# Nanobody replacements against the acetyltransferase Rv2170

Target, the GCN5-like protein acetyltransferase Rv2170 from Actinomycetes: MAIFLIDLPPSDMERRLGDALTVYVDAMRYPRGTETLRAPMWLEHIRRRGWQAVAAVEVTAAEQAEAADTTALPSAAELSNAPMLGVAYGYPGAPGQWWQQQVVLGLQRSGFPRLAIARLMTSYFELTELHILPRAQGRGLGEALARRLLAGRDEDNVLLSTPETNGEDNRAWRLYRRLGFTDIIRGYHFAGDPRAFAILGRTLPL

Starting nanobody (VHH, 114 residues): QVQLVETGGGLVQPGGSLRLSCTASGFTKSINVMTWYRQAPGKQRELVAVIIRISGQTNYTDSVRGRFTISRDNTKNMVYLQMNSLKPEDTAVYYCNVGNSQSWGQGTQVTVSS

Predicted structure:
């Protein structure tokens, strides 16, 4: 079996939204039904200016044999229909976005001066979702997805939020530290979420 | 205990230049932002310039944009303010600060007078 990274245009992500949400729910170990609750949010994100997504997909030996030439790469159609192992997406930050509004409040509470907040919010890509199916973890796919997603981005910085479960002793935190992300806010509680989050950031390009 | 020492102030004529320095010591936390403030007689202390640690990116209040430049030395927790094309309205005591520290130095006086 072979793994490929592909770009997901908005129409492909809308068509494959169920698969992407299954990867998310399985990776986060959320309850069944979370997919349906989150779908409207992910659909709204797809419509944001500058939204971008990538996926890791798995091509079986049977699907490669149907390509009719073992030296040829799978067709675009074969890749766009292949089983999804991982997904990442994001978009440029903007003043009307709820996540940005929450992060601005967190920055203010952390004592950032208004000029620093304004500068940081001027140009960033929000790495909104990055998930790998449990069975596909440990193969460097998270790093590969992040690098492909962020390659060629024109924003000054990338920002993300991640739960502080078990402090920094989990796979996502190890990935972000390896990618050079540093702390901006710690111990932050988004409105309506009892969990503590970190806001992490770094300059682009990676 | 955070200790902040500002230097480099003085008396200059309009159109002149000064370079302020801030030595910061005694930190036990990660510093995300370094700032310059100023306080003119009878006025509240105001933000002048900021520099963000993770990227070196800067921002300025409108009245100094294009004339002042904030910079830092990452290895020494030092911050600088290069002030060009000085105007009488820039007359103030200048203070640096780091993060959201409640400790302040004595500041350095900048006087722009013909």
């Amino acid at each position: 079996m072979a793994i490929f990274l592909i770009d997901l245009p908005p129409s492909d992500m809308e068509r494959r939204l169920g698969d992407a949400l299954t990867v998310y729910v399985d990776a986060m170990r959320y309850p069944r039904g979370t997919e349906t609750l989150r779908a409207p949010m992910w659909l709204e994100h797809i419509r944001r200016r500058g939204w971008q997504a990538v996926a890791a997909v798995e091509v079986t030996a049977a699907e490669q044999a149907e390509a009719a030439d073992t030296t040829a790469l799978p067709s675009a159609a074969e890749l766009s229909n292949a089983p999804m192992l991982g997904v990442a997406y994001g978009y440029p930050g903007a003043p009307g976005q709820w996540w940005q509004q929450q992060v601005v409040l967190g920055l203010q509470r952390s004592g950032f001066p208004r000029l620093a907040i304004a500068r940081l919010m001027t140009s960033y890509f929000e790495l909104t979702e990055l998930h790998i199916l449990p069975r596909a973890q440990g193969r460097g796919l998270g790093e590969a997805l992040a690098r492909r997603l962020l390659a060629g981005r024109d924003e000054d910085n990338v920002l993300l939020s991640t739960p502080e479960t078990n402090g920094e002793d989990n796979r996502a935190w190890r990935l972000y530290r390896r990618l050079g992300f540093t702390d901006i806010i710690r111990g932050y509680h988004f409105a309506g979420d009892p969990r503590a989050f970190a806001i992490l950031g770094r300059t682009l390009p990676l | 205990q955070v200790q902040l020492v500002e230097t480099g102030g003085g008396l200059v004529q309009p159109g002149g230049s000064l370079r302020l320095s801030c030595t910061a010591s005694g930190f036990t936390k990660s510093i995300n932002v370094m700032t310059w403030y100023r306080q003119a007689p009878g006025k509240q202390r105001e933000l002048v310039a900021v520099i963000i640690r993770i990227s070196g990116q800067t921002n300025y209040t409108d009245s100094v944009r294009g004339r002042f430049t904030i910079s830092r030395d990452n290895t020494k927790n030092m911050v600088y303010l290069q002030m060009n094309s000085l105007k009488p309205e820039d007359t103030a005591v200048y203070y640096c600060n780091v993060g959201n520290s409640q400790s302040w130095g004595q500041g350095t006086q900048v006087t722009v007078s013909s």

The site centred on target residues R109 to L120, where a short loop, G111-F112-P113, joined two helices. Beside it lay strand residues N157, D183, I184 and T203. Numbering is sequential along each chain and follows no antibody scheme.

In the starting design, binder V33, T35, L47 and V50 gathered around target P113, while binder I52, Q57, T58 and N59 of CDR2 met target R119. Binder N32 rested on target F112, I54 on target I184 and G201, and N100 on target G111. All structures and binding outcomes here were computed, and none was measured. Each trial made one replacement in the template, meaning the best design up to that point.

## Trial 1: I54G

The I54G variant was predicted to bind more weakly than the template. Binder I54 in CDR2 had rested against target I184 and G201, and with glycine there, no reliable binding pose emerged. Glycine removes the hydrophobic side chain and loosens the backbone, and either effect may have contributed. The starting design remained the template.

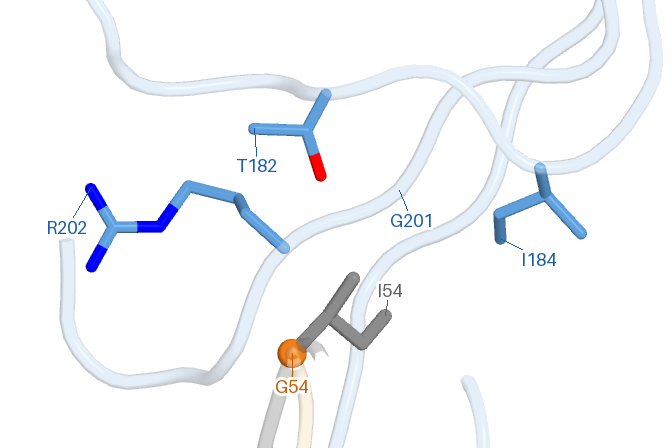
I54G laid onto the template's pose near target I184 and G201, with the old side chain gray, the new residue orange and target residues blue. Only one of the repeated predictions is pictured each time, with dashes for its possible hydrogen bonds; the text follows the consensus of the predictions, so the two can differ.

## Trial 2: Q57L

Judged against the template, Q57L conferred diminished binding in the prediction. Binder Q57 in CDR2 had lain along target R119 and hydrogen-bonded to target N157. The variant could not be placed with confidence. A leucine side chain cannot form that bond, which suggested that the polar amide mattered here. Q57 was retained.

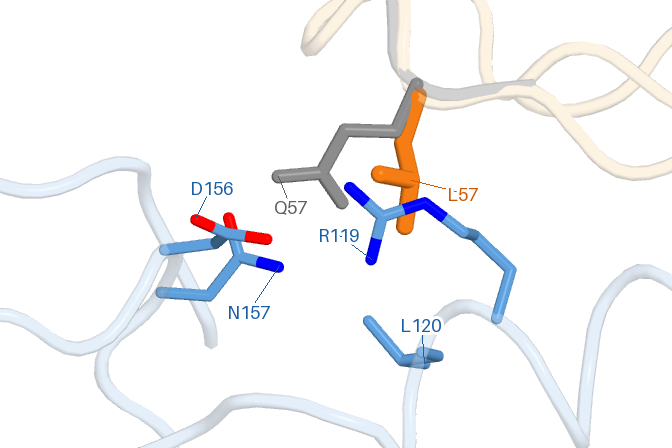
Q57L overlaid on the template's pose, beside target R119 and N157.

## Trial 3: G99P

The G99P variant was expected to bind the target far more tightly than the template. Binder G99 in CDR3 had only grazed target G111, whereas proline settled against it. Having no side chain, G111 leaves its backbone open to a compact ring, and proline may also have stiffened CDR3 in a useful shape. G99P was carried forward into the new template.

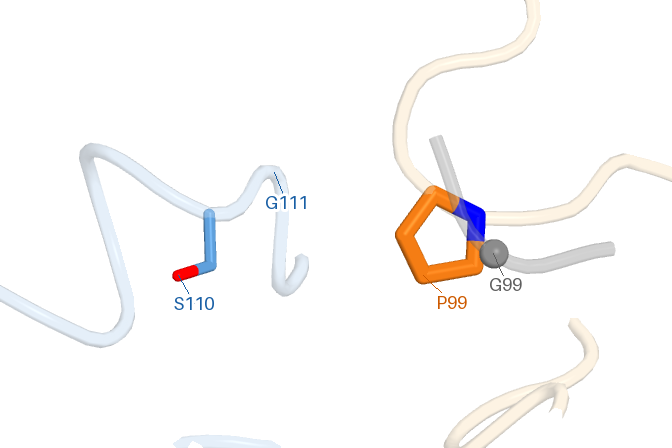
G99P beside target S110 and G111.

## Trial 4: S55L

Binding was modelled for S55L, which neither helped nor hurt appreciably. Binder S55 in CDR2 had brushed target N157 and T203, and leucine made fuller contact with target R202 and T203. Elsewhere, binder P99 gained contact with target P113, but binder L47 lost target P113 and R114, and binder N32 lost a hydrogen bond to the target D183 backbone. The gains and losses may have cancelled, and the template kept serine.

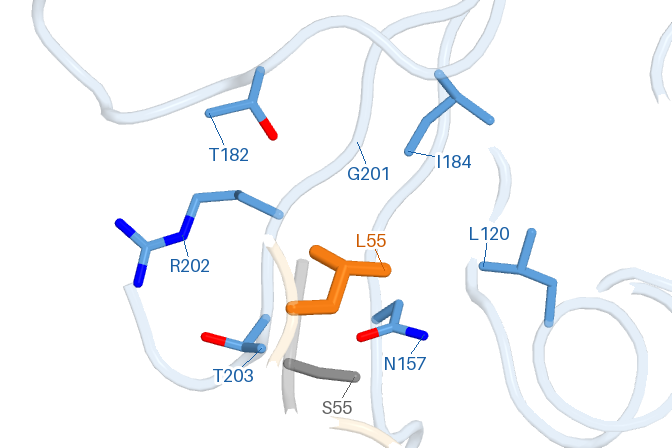
S55L among target N157, R202 and T203.

## Trial 5: N32P

What N32P produced was essentially unaltered predicted binding. In the template, binder N32 in CDR1 touched target F112 and hydrogen-bonded to the backbone of target D183 and I184. Proline kept only the F112 contact, while binder I54 gained target N157 and binder V33 lost target P113. The hydrogen bonds therefore seemed dispensable, or at least easily offset. The replacement was not adopted.

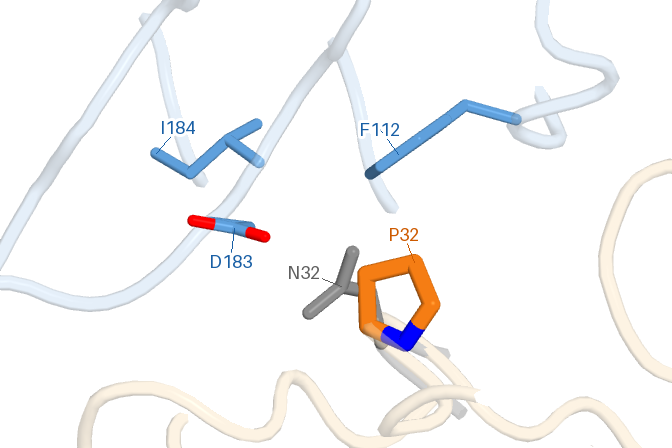
N32P with target F112, D183 and I184.

## Trial 6: N59K

The N59K variant was predicted to show far weaker binding than the template. Binder N59 in CDR2 had hydrogen-bonded to the backbone of target L115 and lain against L115 and R119. Lysine yielded no trustworthy pose. Its longer chain probably could not reproduce the amide's bond, and it would bring a positive charge close to R119. N59 stayed.

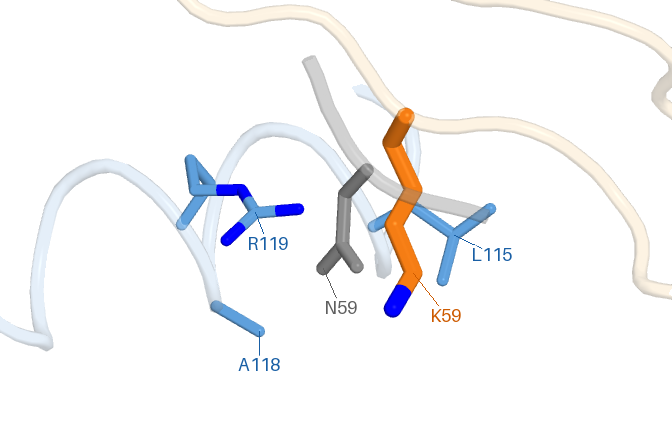
N59K beside target L115, A118 and R119.

## Trial 7: N32Y

Judged against the template, N32Y conferred little change in computed binding. Tyrosine kept the contact with target F112 and leaned on target I184, giving up the backbone hydrogen bonds. Binder I52 also lost target A116 and R119, and binder I54 lost target G201. The ring was accommodated, but its added contact may have been offset in CDR2. The template was unchanged.

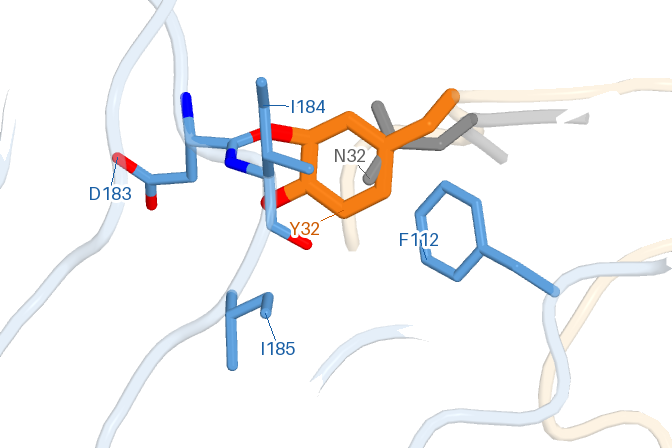
N32Y near target F112, D183 and I184.

## Trial 8: N59W

Compared with the template, the N59W variant was expected to bind much more weakly. No dependable pose was found once tryptophan replaced the asparagine bonded to the target L115 backbone. Since neutral tryptophan fared badly just as lysine had, charge alone could not explain both results. More likely, this spot beside the helix needed a short side chain with the right hydrogen-bonding geometry. N59 was again retained.

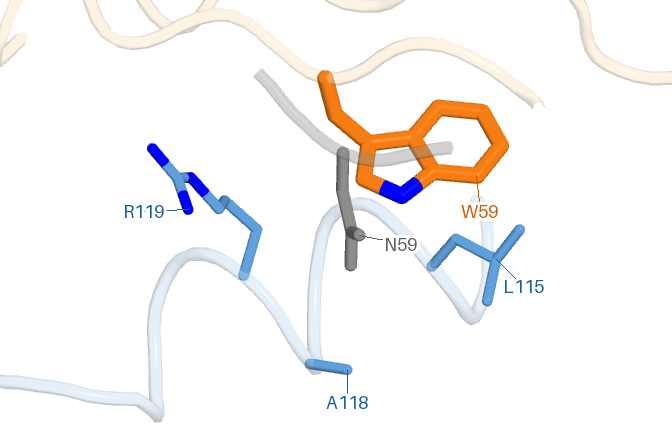
N59W with target L115, A118 and R119.

## Trial 9: T35R

Binding was computed for T35R, which hurt it severely. Binder T35 in CDR1 made only glancing contact with target P113 in the template, yet the arginine variant had no convincing pose. With so little contact to lose, the likelier cause was a long, charged side chain crowding the largely hydrophobic cluster around P113. The replacement was discarded.

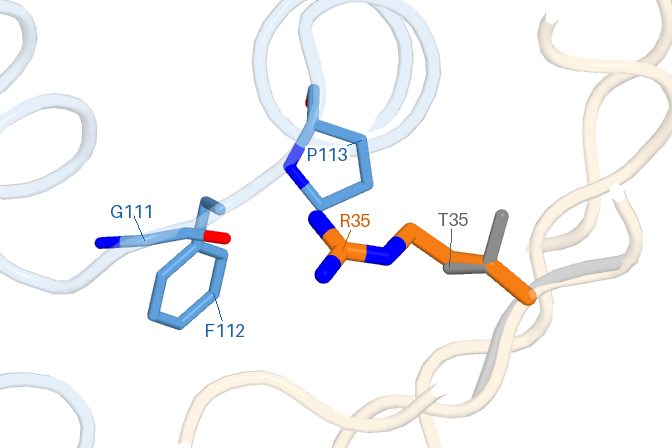
T35R laid onto the template's pose, facing target G111, F112 and P113.

## Trial 10: V50L

What V50L produced was far weaker predicted binding. Leucine at this CDR2 position touched the same target residues as valine: P113, L115 and A116. Around it, binder V33 lost target P113 and binder L47 lost target R114, while binder P99 and N100 gained target F112 and S110, respectively. The longer side chain may have shifted the nanobody's seating, though the contacts did not explain so large a drop. V50 stayed.

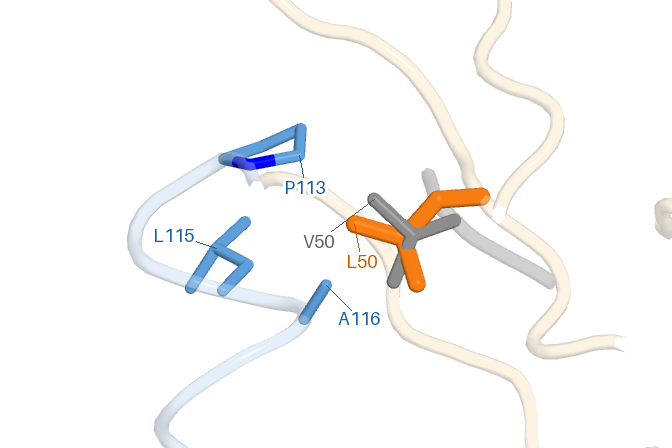
V50L against target P113, L115 and A116.

## Trial 11: P99K

The P99K variant was predicted to bind more weakly than the template. Lysine reached target S110, G111 and F112, where proline had met only G111, and binder I54 lost target G201. Touching more of the loop thus brought no advantage. Both glycine and lysine fell short of proline, which pointed to its backbone restraint or compact shape as the useful property. P99 was kept.

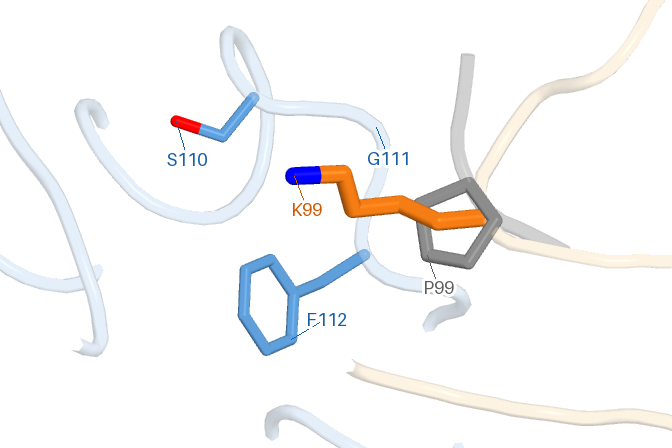
P99K alongside target S110, G111 and F112.

## Trial 12: I52V

Judged against the template, I52V conferred greatly diminished modelled binding. Binder I52 in CDR2 had spanned target A116, R119 and L120 on one face of the helix. Valine, a carbon shorter, no longer reached R119, and binder V33 and L47 lost target P113 and R114, respectively. The smaller side chain probably left this patch underfilled. The replacement was dropped.

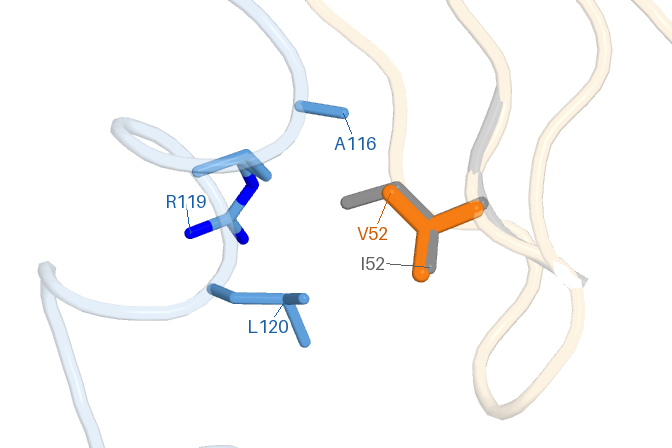
I52V facing target A116, R119 and L120.

## Trial 13: N32Q

The N32Q variant was expected to bind about as tightly as the template. Glutamine maintained the contact with target F112, but its longer side chain made neither hydrogen bond to the backbone of target D183 and I184. As with proline and tyrosine, losing those bonds appeared to cost little. The template kept asparagine.

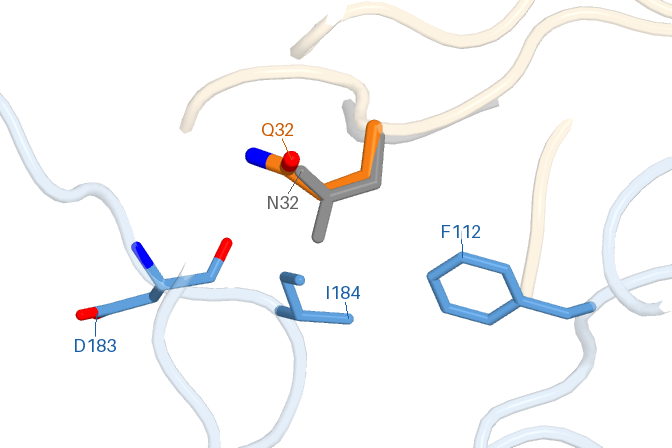
N32Q beside target F112, D183 and I184.

## Trial 14: I52F

Binding was modelled for I52F, which helped it. Phenylalanine met the same target residues as isoleucine, A116, R119 and L120, while binder I54 lost target G201. No new partner accounted for the gain, but the ring plausibly covered the helix face more fully, including the aliphatic stem of R119. That reading also fitted the loss with the smaller valine. I52F joined G99P in the template.

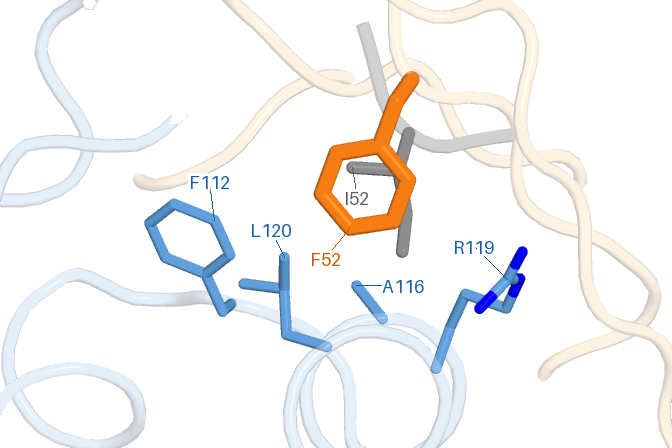
I52F among target F112, A116, R119 and L120.

## Trial 15: S55L

What S55L produced on this template was far weaker predicted binding. Binder S55 had only skimmed target T203, and the leucine variant could not be reliably positioned. The same replacement had been neutral in trial 4, and the two templates differed only by I52F. Perhaps CDR2 could not accommodate both larger side chains, although the contacts did not show why. S55 stayed.

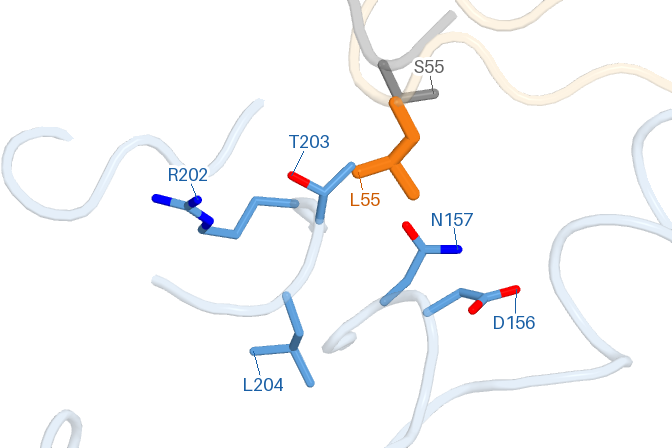
S55L overlaid on the template's pose, near target N157, R202 and T203.

## Trial 16: N32R

The N32R variant was predicted to show much weaker binding than the template. Binder N32 had touched target F112 and hydrogen-bonded to the target D183 backbone, and arginine gave no credible pose. Other replacements had shed that bond harmlessly, so arginine's charge or reach was a likelier cause. Those trials preceded I52F, however, so the changed template may also have mattered. N32 was retained.

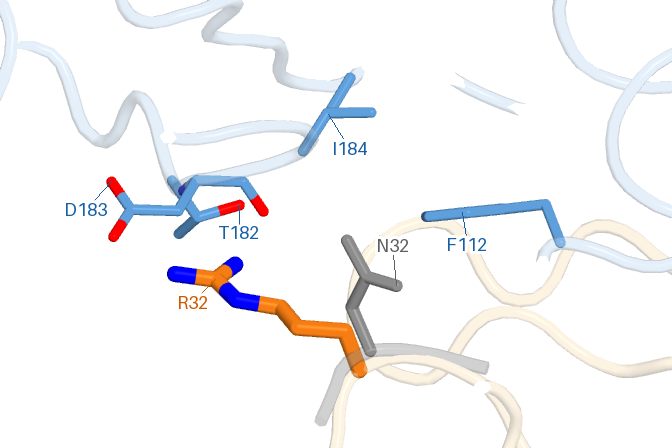
N32R laid onto the template's pose, near target F112, D183 and I184.

## The final design: G99P/I52F

The best design overall carried G99P/I52F: QVQLVETGGGLVQPGGSLRLSCTASGFTKSINVMTWYRQAPGKQRELVAVIFRISGQTNYTDSVRGRFTISRDNTKNMVYLQMNSLKPEDTAVYYCNVPNSQSWGQGTQVTVSS

It was predicted to bind far better than the starting nanobody, and its interface was modelled with confidence. G99P supplied a large step and I52F a further clear one.

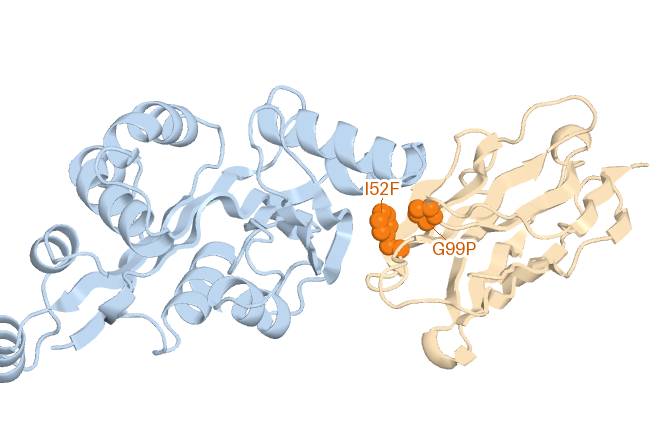
The whole final complex, with the target pale blue, the binder pale orange and the side chains of P99 and F52 as orange spheres.

## What this target wants from a binder

The predictions favored a closely sized hydrophobic surface against target P113 to L120, supplied by binder V33, L47, V50 and F52. Size had to be judged position by position: phenylalanine beat isoleucine and valine at 52, whereas valine was far better than leucine at 50. At the target loop, they favored proline at binder position 99 against G111, with neighbouring N100 hydrogen-bonded to the target S110 backbone.

They also favored keeping the polar contacts of CDR2: Q57 to target N157, the T58 backbone to target R119, and especially the short amide of N59 to the target L115 backbone. Binder position 32 was more forgiving, accepting proline, tyrosine or glutamine against target F112 before I52F was added, though without gain.

The predictions disfavored glycine at binder position 54, leucine at 57, tryptophan at 59, and leucine at 55 once F52 was present. Every lysine or arginine introduced, at 32, 35, 59 or 99, weakened predicted binding. That pattern fitted a site bearing target R109, R114 and R119, although the trials did not separate charge from size and flexibility.